Interviewer: What is the target, and where does the binder sit?

Designer: It is Immunity protein 51 from Actinomycetes, or possibly one domain of it. The binder, a nanobody, sits on a mostly helical surface that mixes acidic, hydrophobic and basic side chains. Every structure and binding effect here is a computer prediction, not a measurement.

Interviewer: The target sequence is: MDGVEVAEIAPGEYSLSLAAGTTDVDDVISELGHEPNGYFWEGIVELLVRSEAPTLEGRFSSDPEAGAFYATSTDRNALDDLAVLLHAVAADGHRLRRLVKFAEANGFEFDD

The starting nanobody, numbered sequentially along its chain, is: EVQLVESGGGLVQAGGSLRLSCVASGISISDDVFAWYRQPPGNERDWVATIVYRHALYADSVKGRFTVSRDNAKNTLYLQMNSLEPEDTATYYCWDIDEIIWGQGTLVTVSS

Folding the sequences together gives this model.
Amino acid sequence: MDGVEVAEIAPGEYSLSLAAGTTDVDDVISELGHEPNGYFWEGIVELLVRSEAPTLEGRFSSDPEAGAFYATSTDRNALDDLAVLLHAVAADGHRLRRLVKFAEANGFEFDD
Amino acid sequence: EVQLVESGGGLVQAGGSLRLSCVASGISISDDVFAWYRQPPGNERDWVATIVYRHALYADSVKGRFTVSRDNAKNTLYLQMNSLEPEDTATYYCWDIDEIIWGQGTLVTVSS
Repeated sequence: MDGVEVAEIAPGEYSLSLAAGTTDVDDVISELGHEPNGYFWEGIVELLVRSEAPTLEGRFSSDPEAGAFYATSTDRNALDDLAVLLHAVAADGHRLRRLVKFAEANGFEFDD
Repeated sequence: EVQLVESGGGLVQAGGSLRLSCVASGISISDDVFAWYRQPPGNERDWVATIVYRHALYADSVKGRFTVSRDNAKNTLYLQMNSLEPEDTATYYCWDIDEIIWGQGTLVTVSS
């Protein structure tokens, strides 16, 4: 899925972007009672870092918006790693559903 | 029904190598997200590595020494551990994140 992109936005500075509302899993997000916006995807990113990729902690800054999620860093490799993880969720409704249900069972609240 | 069985652990001298295997049955591992965790004696489980498709992420303490891979034809996940240190002593577990199942673990003891 080409919904998650990493681009150089200034010399040595990179941005990861995901356009919310354009993923294969938007209907699953809505079915689960959430909004497919950048704030929801920020929550997904927080969960992925905590549970699947702790090595990414502190290596990028999040900048969610209503229409998109953004992350910025001077560390391209961190954003490339995050992009792979995020795409795996955005392309698979079963993976998204399990992550959201796990998060809710553990008291995580999405800011969507 | 669905099982993960780790093997390949044992006693090894510092500086040595081991390859751990995690054989899946009852599922295909082709697209699942897998992780390796380890539990040092008397401590909590620590994240070691995650594999998503062909992409892998590693804890800083093992980066450059450990390599995770998967062989879809054998339905097996591998962890190649080189340059082992006494601090790598732990029970190693594979974890299928998508199915939410753990293997039974395999003990690695690294002696100085």

What does p.Asp31Leu + p.Ile97Arg do to it?

Designer: Predicted affinity decreases sharply. At the start, Asp31 in CDR1 has a backbone hydrogen bond with target Arg95, and Ile97 in CDR3 rests against target Glu52. The variant cannot be placed reliably, and neither swap can be blamed alone.

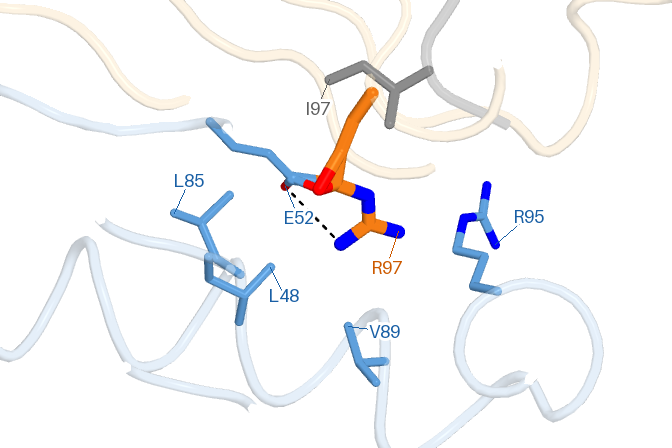
The p.Ile97Arg swap near target Glu52 and Arg95, with the old side chain gray, the new one orange and target residues blue. Each close-up shows one of several predicted models, with close polar atoms joined by dashes; some don't hold up in repeat predictions, and the text doesn't count them.

Interviewer: What about p.Asp98Thr?

Designer: It brings a large decrease in predicted affinity. Asp98 in CDR3 has a salt bridge to target Arg95 and a backbone hydrogen bond with target Arg98. Threonine removes the charge, which may be why docking becomes uncertain in this background.

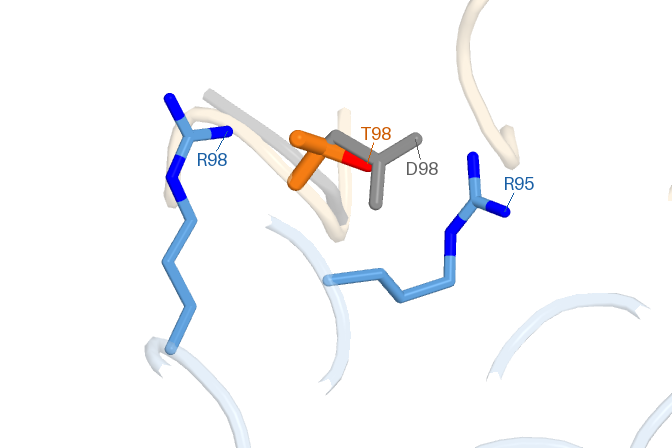
The p.Asp98Thr swap laid onto the earlier pose, beside target Arg95 and Arg98.

Interviewer: And p.Asp32Gly + p.Tyr53Trp?

Designer: Predicted affinity decreases steeply. Asp32 in CDR1 only grazes target Arg95, while Tyr53 in CDR2 brushes target Ala88 and Arg95. Such light contacts don't explain why the design loses its clear placement.

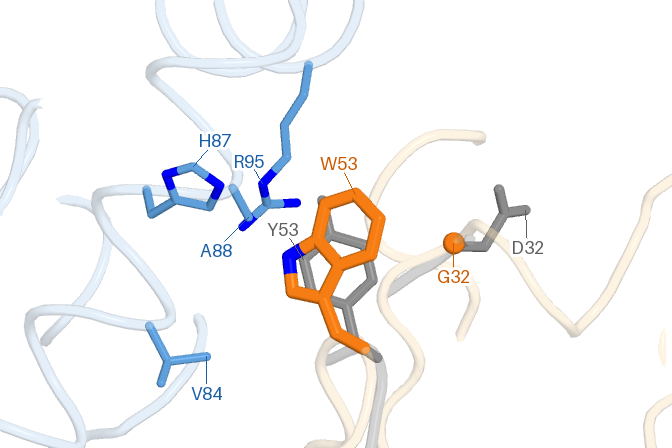
The p.Asp32Gly + p.Tyr53Trp swaps with target Val84, His87, Ala88 and Arg95.

Interviewer: How does p.Asp98Glu fare?

Designer: Modelled affinity decreases greatly, and no dependable complex emerges. Glutamate keeps the charge that pairs with target Arg95 but is one carbon longer, so charge alone seems insufficient.

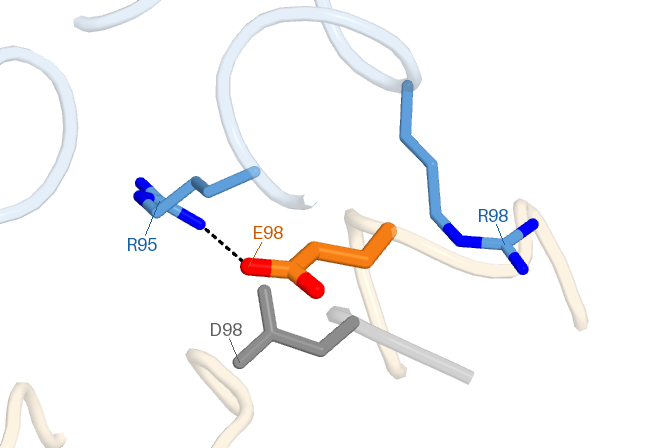
The p.Asp98Glu swap beside target Arg95 and Arg98.

Interviewer: What happens with p.Val52Ala + p.Ile97Tyr?

Designer: There is a large decrease in predicted affinity. Alanine trims the CDR2 side chain lying against target Val84, while tyrosine adds bulk where the binder meets target Glu52. Either could spoil the fit, but the new arrangement is unresolved.

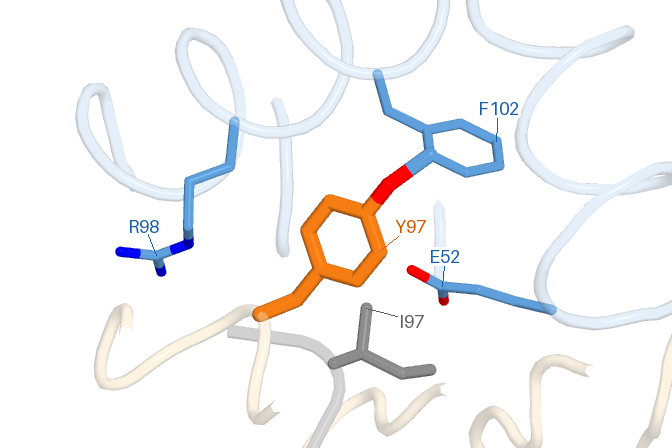
The p.Ile97Tyr swap with target Glu52, Arg98 and Phe102.

Interviewer: And p.Leu57Ser?

Designer: Predicted affinity decreases heavily. Leu57 in CDR2 nestles against target Leu56 and Asp81. Small, polar serine probably cannot fill that space, and the binder finds no convincing position.

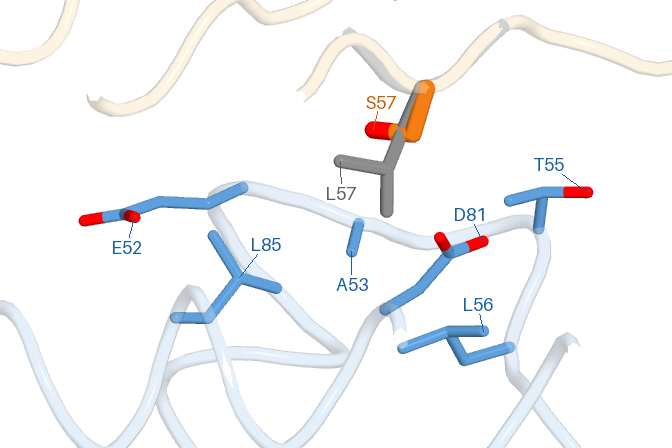
The p.Leu57Ser swap laid onto the earlier pose, near target Leu56, Asp81 and Leu85.

Interviewer: What does p.Ile97Lys do?

Designer: It decreases predicted affinity sharply. Lysine might seem a natural partner for target Glu52, which the isoleucine touches, but no trustworthy complex results. Target Arg95 is also nearby and may repel a long, positive side chain.

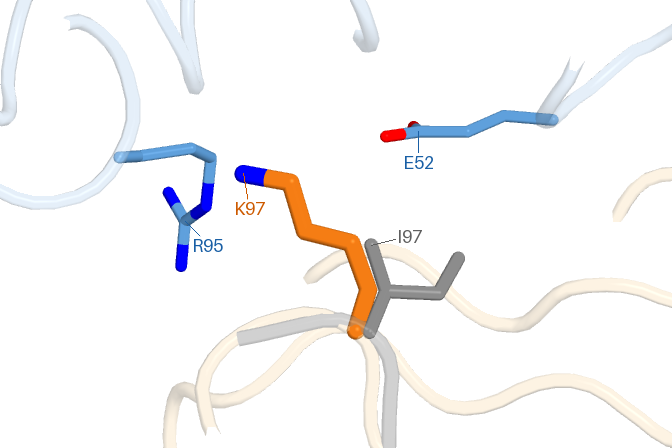
The p.Ile97Lys swap laid onto the earlier pose, with target Glu52 and Arg95.

Interviewer: How about p.Asp32Trp + p.Asp98Glu?

Designer: Expected affinity decreases by a wide margin. Both binder aspartates lie by target Arg95, and their replacements have no reliable contacts. The glutamate is very costly alone, so the tryptophan's share is unknown.

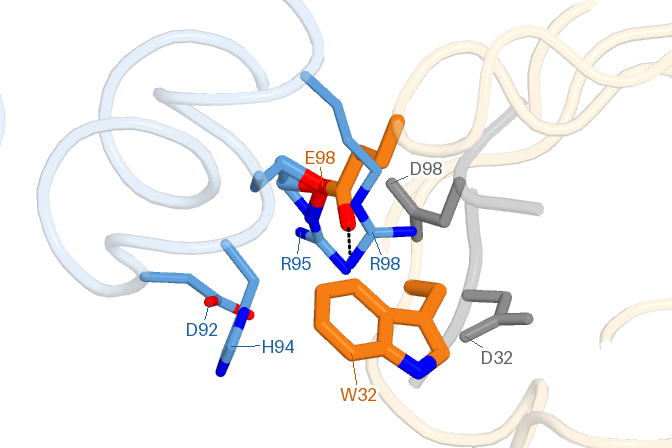
The p.Asp32Trp + p.Asp98Glu swaps near target His94, Arg95 and Arg98.

Interviewer: And p.His55Trp?

Designer: A steep decrease in predicted affinity follows. His55 in CDR2 hydrogen-bonds to target Asp81 and leans on target Val84. The larger ring may be unable to keep both contacts, though its placement is uncertain.

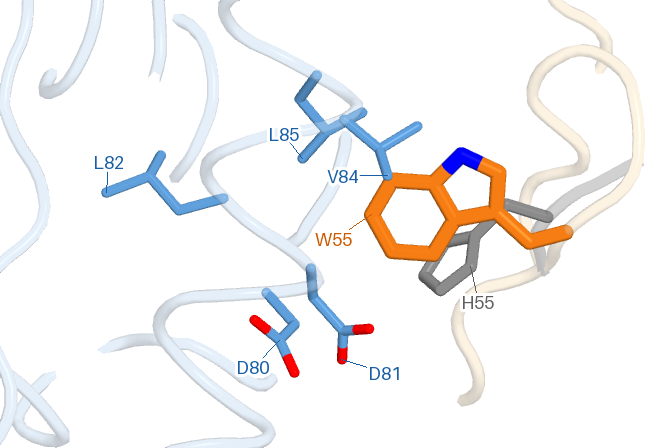
The p.His55Trp swap laid onto the earlier pose, by target Asp81 and Val84.

Interviewer: What comes of p.Asp31Asn + p.Leu57Phe?

Designer: Predicted affinity decreases greatly, leaving the complex ill defined. Asparagine removes a negative charge near target Arg95, and phenylalanine may crowd target Leu56 and Asp81. Their effects can't be separated.

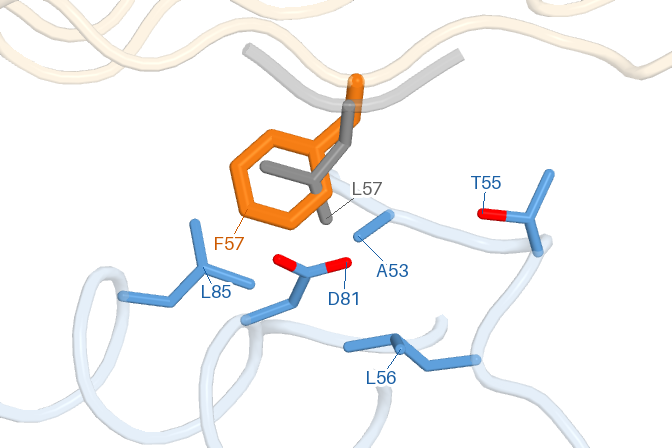
The p.Leu57Phe swap among target Ala53, Leu56, Asp81 and Leu85.

Interviewer: What about p.Leu57Ile + p.Ile97Thr?

Designer: Predicted affinity increases greatly, and this design replaces the start as the current lead. Where Leu57 touches target Leu56 and Asp81, Ile57 fits against target Ala53, Asp81 and Leu85. Branching closer to the backbone may suit that largely hydrophobic patch. The binder's Thr97 keeps the contact with target Glu52, offering a smaller, polar group to a charged neighbour. Both swaps carry forward, and neither can claim the gain alone.

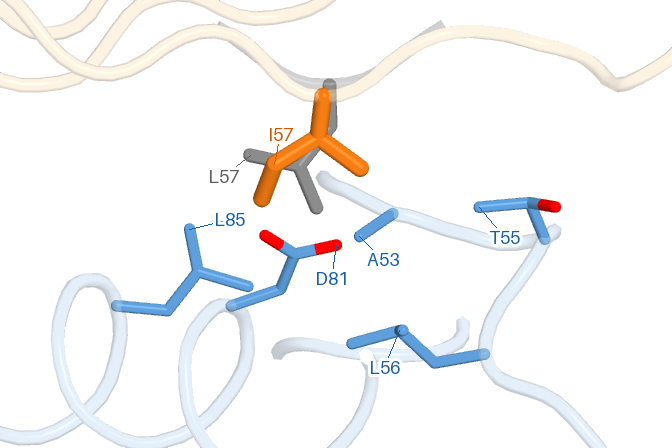
The p.Leu57Ile swap among target Ala53, Leu56, Asp81 and Leu85.

Interviewer: On that lead, what does p.Asp98Gly do?

Designer: Predicted affinity decreases. The salt bridge to target Arg95 goes, and glycine only skims target Arg98. Elsewhere, binder Asp32 gains salt bridges to both arginines, and binder Thr97 gains a hydrogen bond to target Glu52. Binder Asp31 loses its backbone bond with target Arg95, while binder Lys63 is no longer close to the like-charged target Arg59. The gains apparently don't make up for a missing side chain or a looser loop, so the current lead stays.

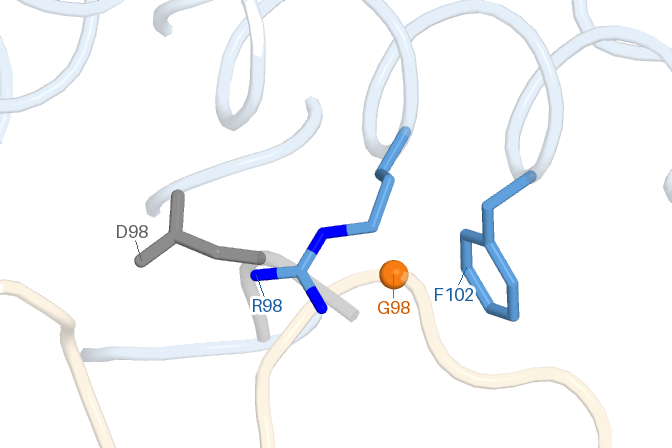
The p.Asp98Gly swap near target Arg98 and Phe102, with the old binder laid onto the new pose.

Interviewer: And p.Ile57Lys?

Designer: Computed affinity decreases sharply, with no settled binding mode. Replacing isoleucine's contacts with target Ala53 and Leu85 would probably bury a charge, a cost that nearby target Asp81 seems not to repay.

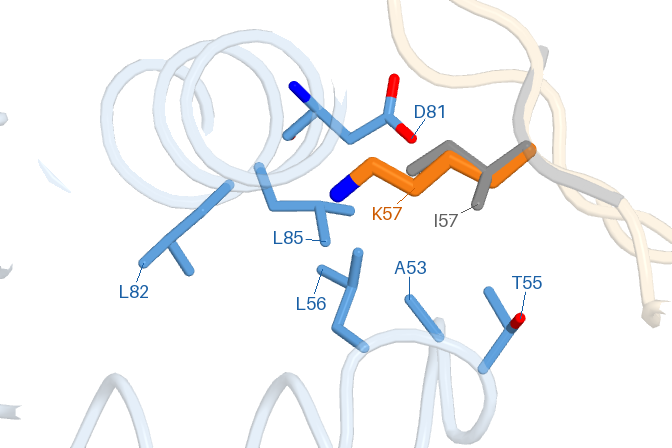
The p.Ile57Lys swap laid onto the earlier pose, near target Ala53, Asp81 and Leu85.

Interviewer: How does p.Thr50Arg turn out?

Designer: The decrease in predicted affinity is large. Thr50 in CDR2 sits against target Glu52 and hydrogen-bonds to its backbone. Arginine is probably too long for so close an approach, and the docking becomes unreliable.

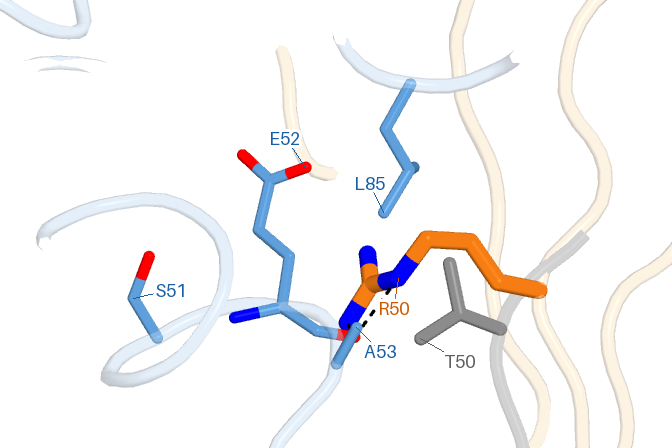
The p.Thr50Arg swap by target Ser51, Glu52, Ala53 and Leu85.

Interviewer: What about p.Ile57Asn + p.Tyr58Ala?

Designer: Predicted affinity decreases heavily, and the new contacts are unclear. Tyr58 in CDR2 only brushes target Thr55, so losing isoleucine's fit against target Ala53 and Leu85 is a plausible cause, though both swaps could contribute.

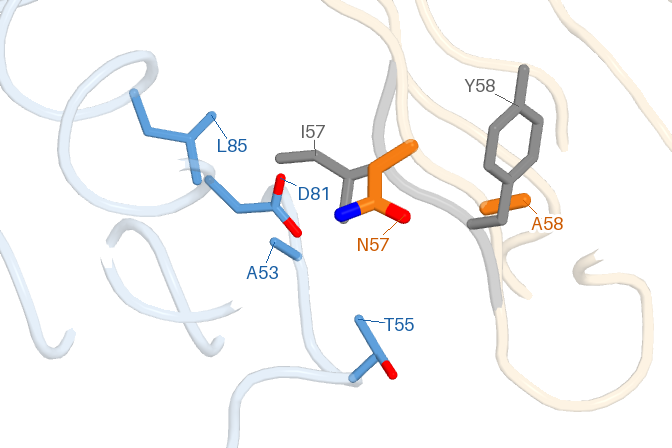
The p.Ile57Asn + p.Tyr58Ala swaps laid onto the earlier pose, with target Ala53, Thr55, Asp81 and Leu85.

Interviewer: And p.Tyr53Leu + p.Ile57Leu?

Designer: Together they decrease predicted affinity steeply. In the current lead, Tyr53 rests on target Ala88. This design removes that ring and restores the starting leucine near target Asp81. Either change might weaken the packing, but there is no credible complex to inspect.

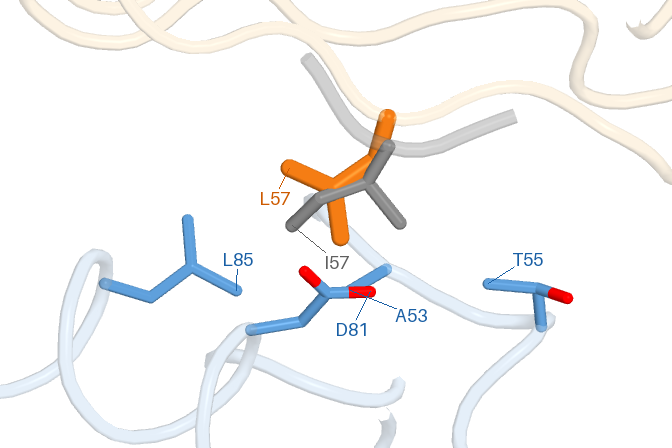
The p.Ile57Leu swap with target Ala53, Thr55, Asp81 and Leu85.

Interviewer: What does p.Asp98Thr do on the current lead?

Designer: Predicted affinity increases, making this the current lead. Thr98 lies against target Arg95 instead of forming a salt bridge. Binder Thr97 gains hydrogen bonds to target Glu52 and Arg95, and binder Tyr53 reaches target His87, although binder Asp31 loses its backbone bond with target Arg95. The same swap is very costly in the starting design. The difference may be the neighbouring Thr97, whose hydroxyl can take over polar bonding as isoleucine cannot, though binder position 57 differs too.

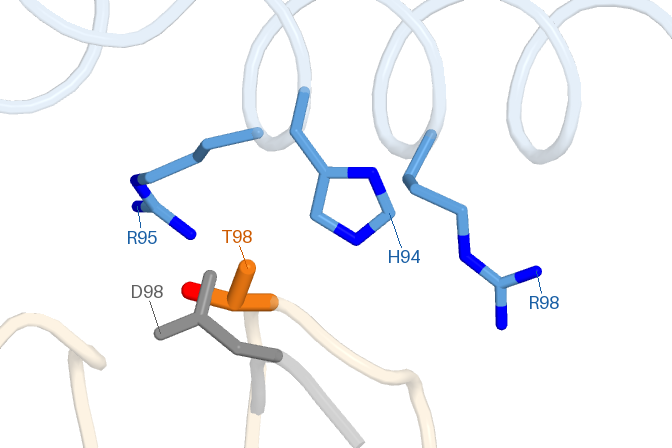
The p.Asp98Thr swap beside target His94, Arg95 and Arg98.

Interviewer: How about p.Phe34Leu?

Designer: Predicted affinity is essentially unchanged, so the swap isn't kept. Neither side chain at this CDR1 position makes lasting contact with the target. Binder Glu99 gains packing against target His94, without evident benefit.

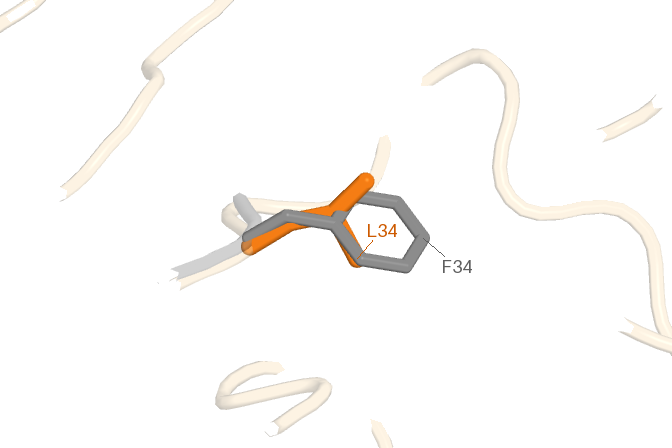
The p.Phe34Leu swap, with no target residue close enough to draw.

Interviewer: And p.Tyr53Trp + p.Thr97Arg?

Designer: Predicted affinity decreases sharply. Binder Tyr53 covers target Val84, His87 and Ala88, while binder Thr97 links target Glu52 and Arg95. Larger side chains may disrupt either spot, but the variant's placement is too doubtful to say which.

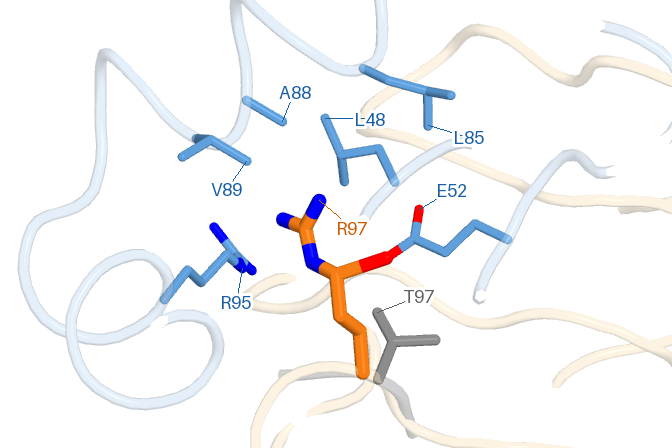
The p.Thr97Arg swap near target Glu52, Leu85, Ala88 and Arg95.

Interviewer: Which design is best overall?

Designer: It is p.Leu57Ile + p.Ile97Thr + p.Asp98Thr, with a confidently modelled interface and a large increase in predicted affinity over the start. Its sequence is: EVQLVESGGGLVQAGGSLRLSCVASGISISDDVFAWYRQPPGNERDWVATIVYRHAIYADSVKGRFTVSRDNAKNTLYLQMNSLEPEDTATYYCWDTTEIIWGQGTLVTVSS

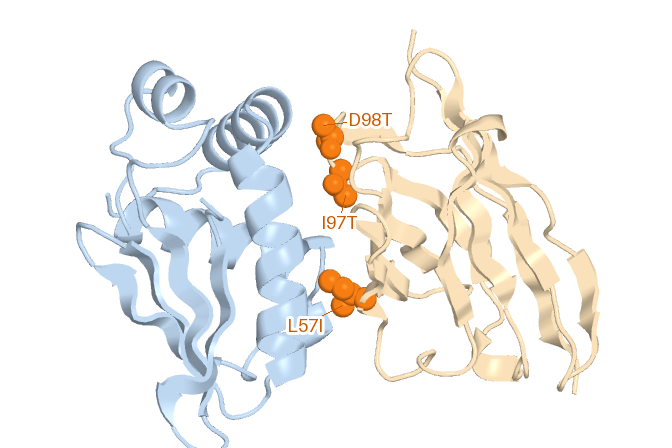
The whole final complex, with the target pale blue, the binder pale orange and the side chains changed by p.Leu57Ile + p.Ile97Thr + p.Asp98Thr as orange spheres.

Interviewer: So what does this target want from a binder?

Designer: The predictions favor a close fit along target Ser51 to Thr55. Binder Tyr37, Trp47 and Thr50 hydrogen-bond to that stretch's backbone, and binder Asp60 to target Thr55, though of these only Thr50 is varied. Binder Val52, Tyr53 and His55 cover the target helix from Asp81 to Ala88, and binder position 57 is best served by a branched hydrophobic side chain, isoleucine in the best design.

In CDR3, they favor small, polar threonine at 97, between target Glu52 and Arg95. Threonine at 98 helps only in the design already carrying Ile57 and Thr97, so a rejected swap can merit another look once its neighbours change. Binder Glu99 and Ile100 extend the interface to target His94, Arg98 and Phe102.

The predictions disfavor long, positive side chains at binder positions 50, 57 and 97, despite the acidic target residues nearby. They also disfavor tryptophan at 55, serine at 57, and glutamate or glycine at 98. At this site, size and shape appear to matter more than simply pairing opposite charges.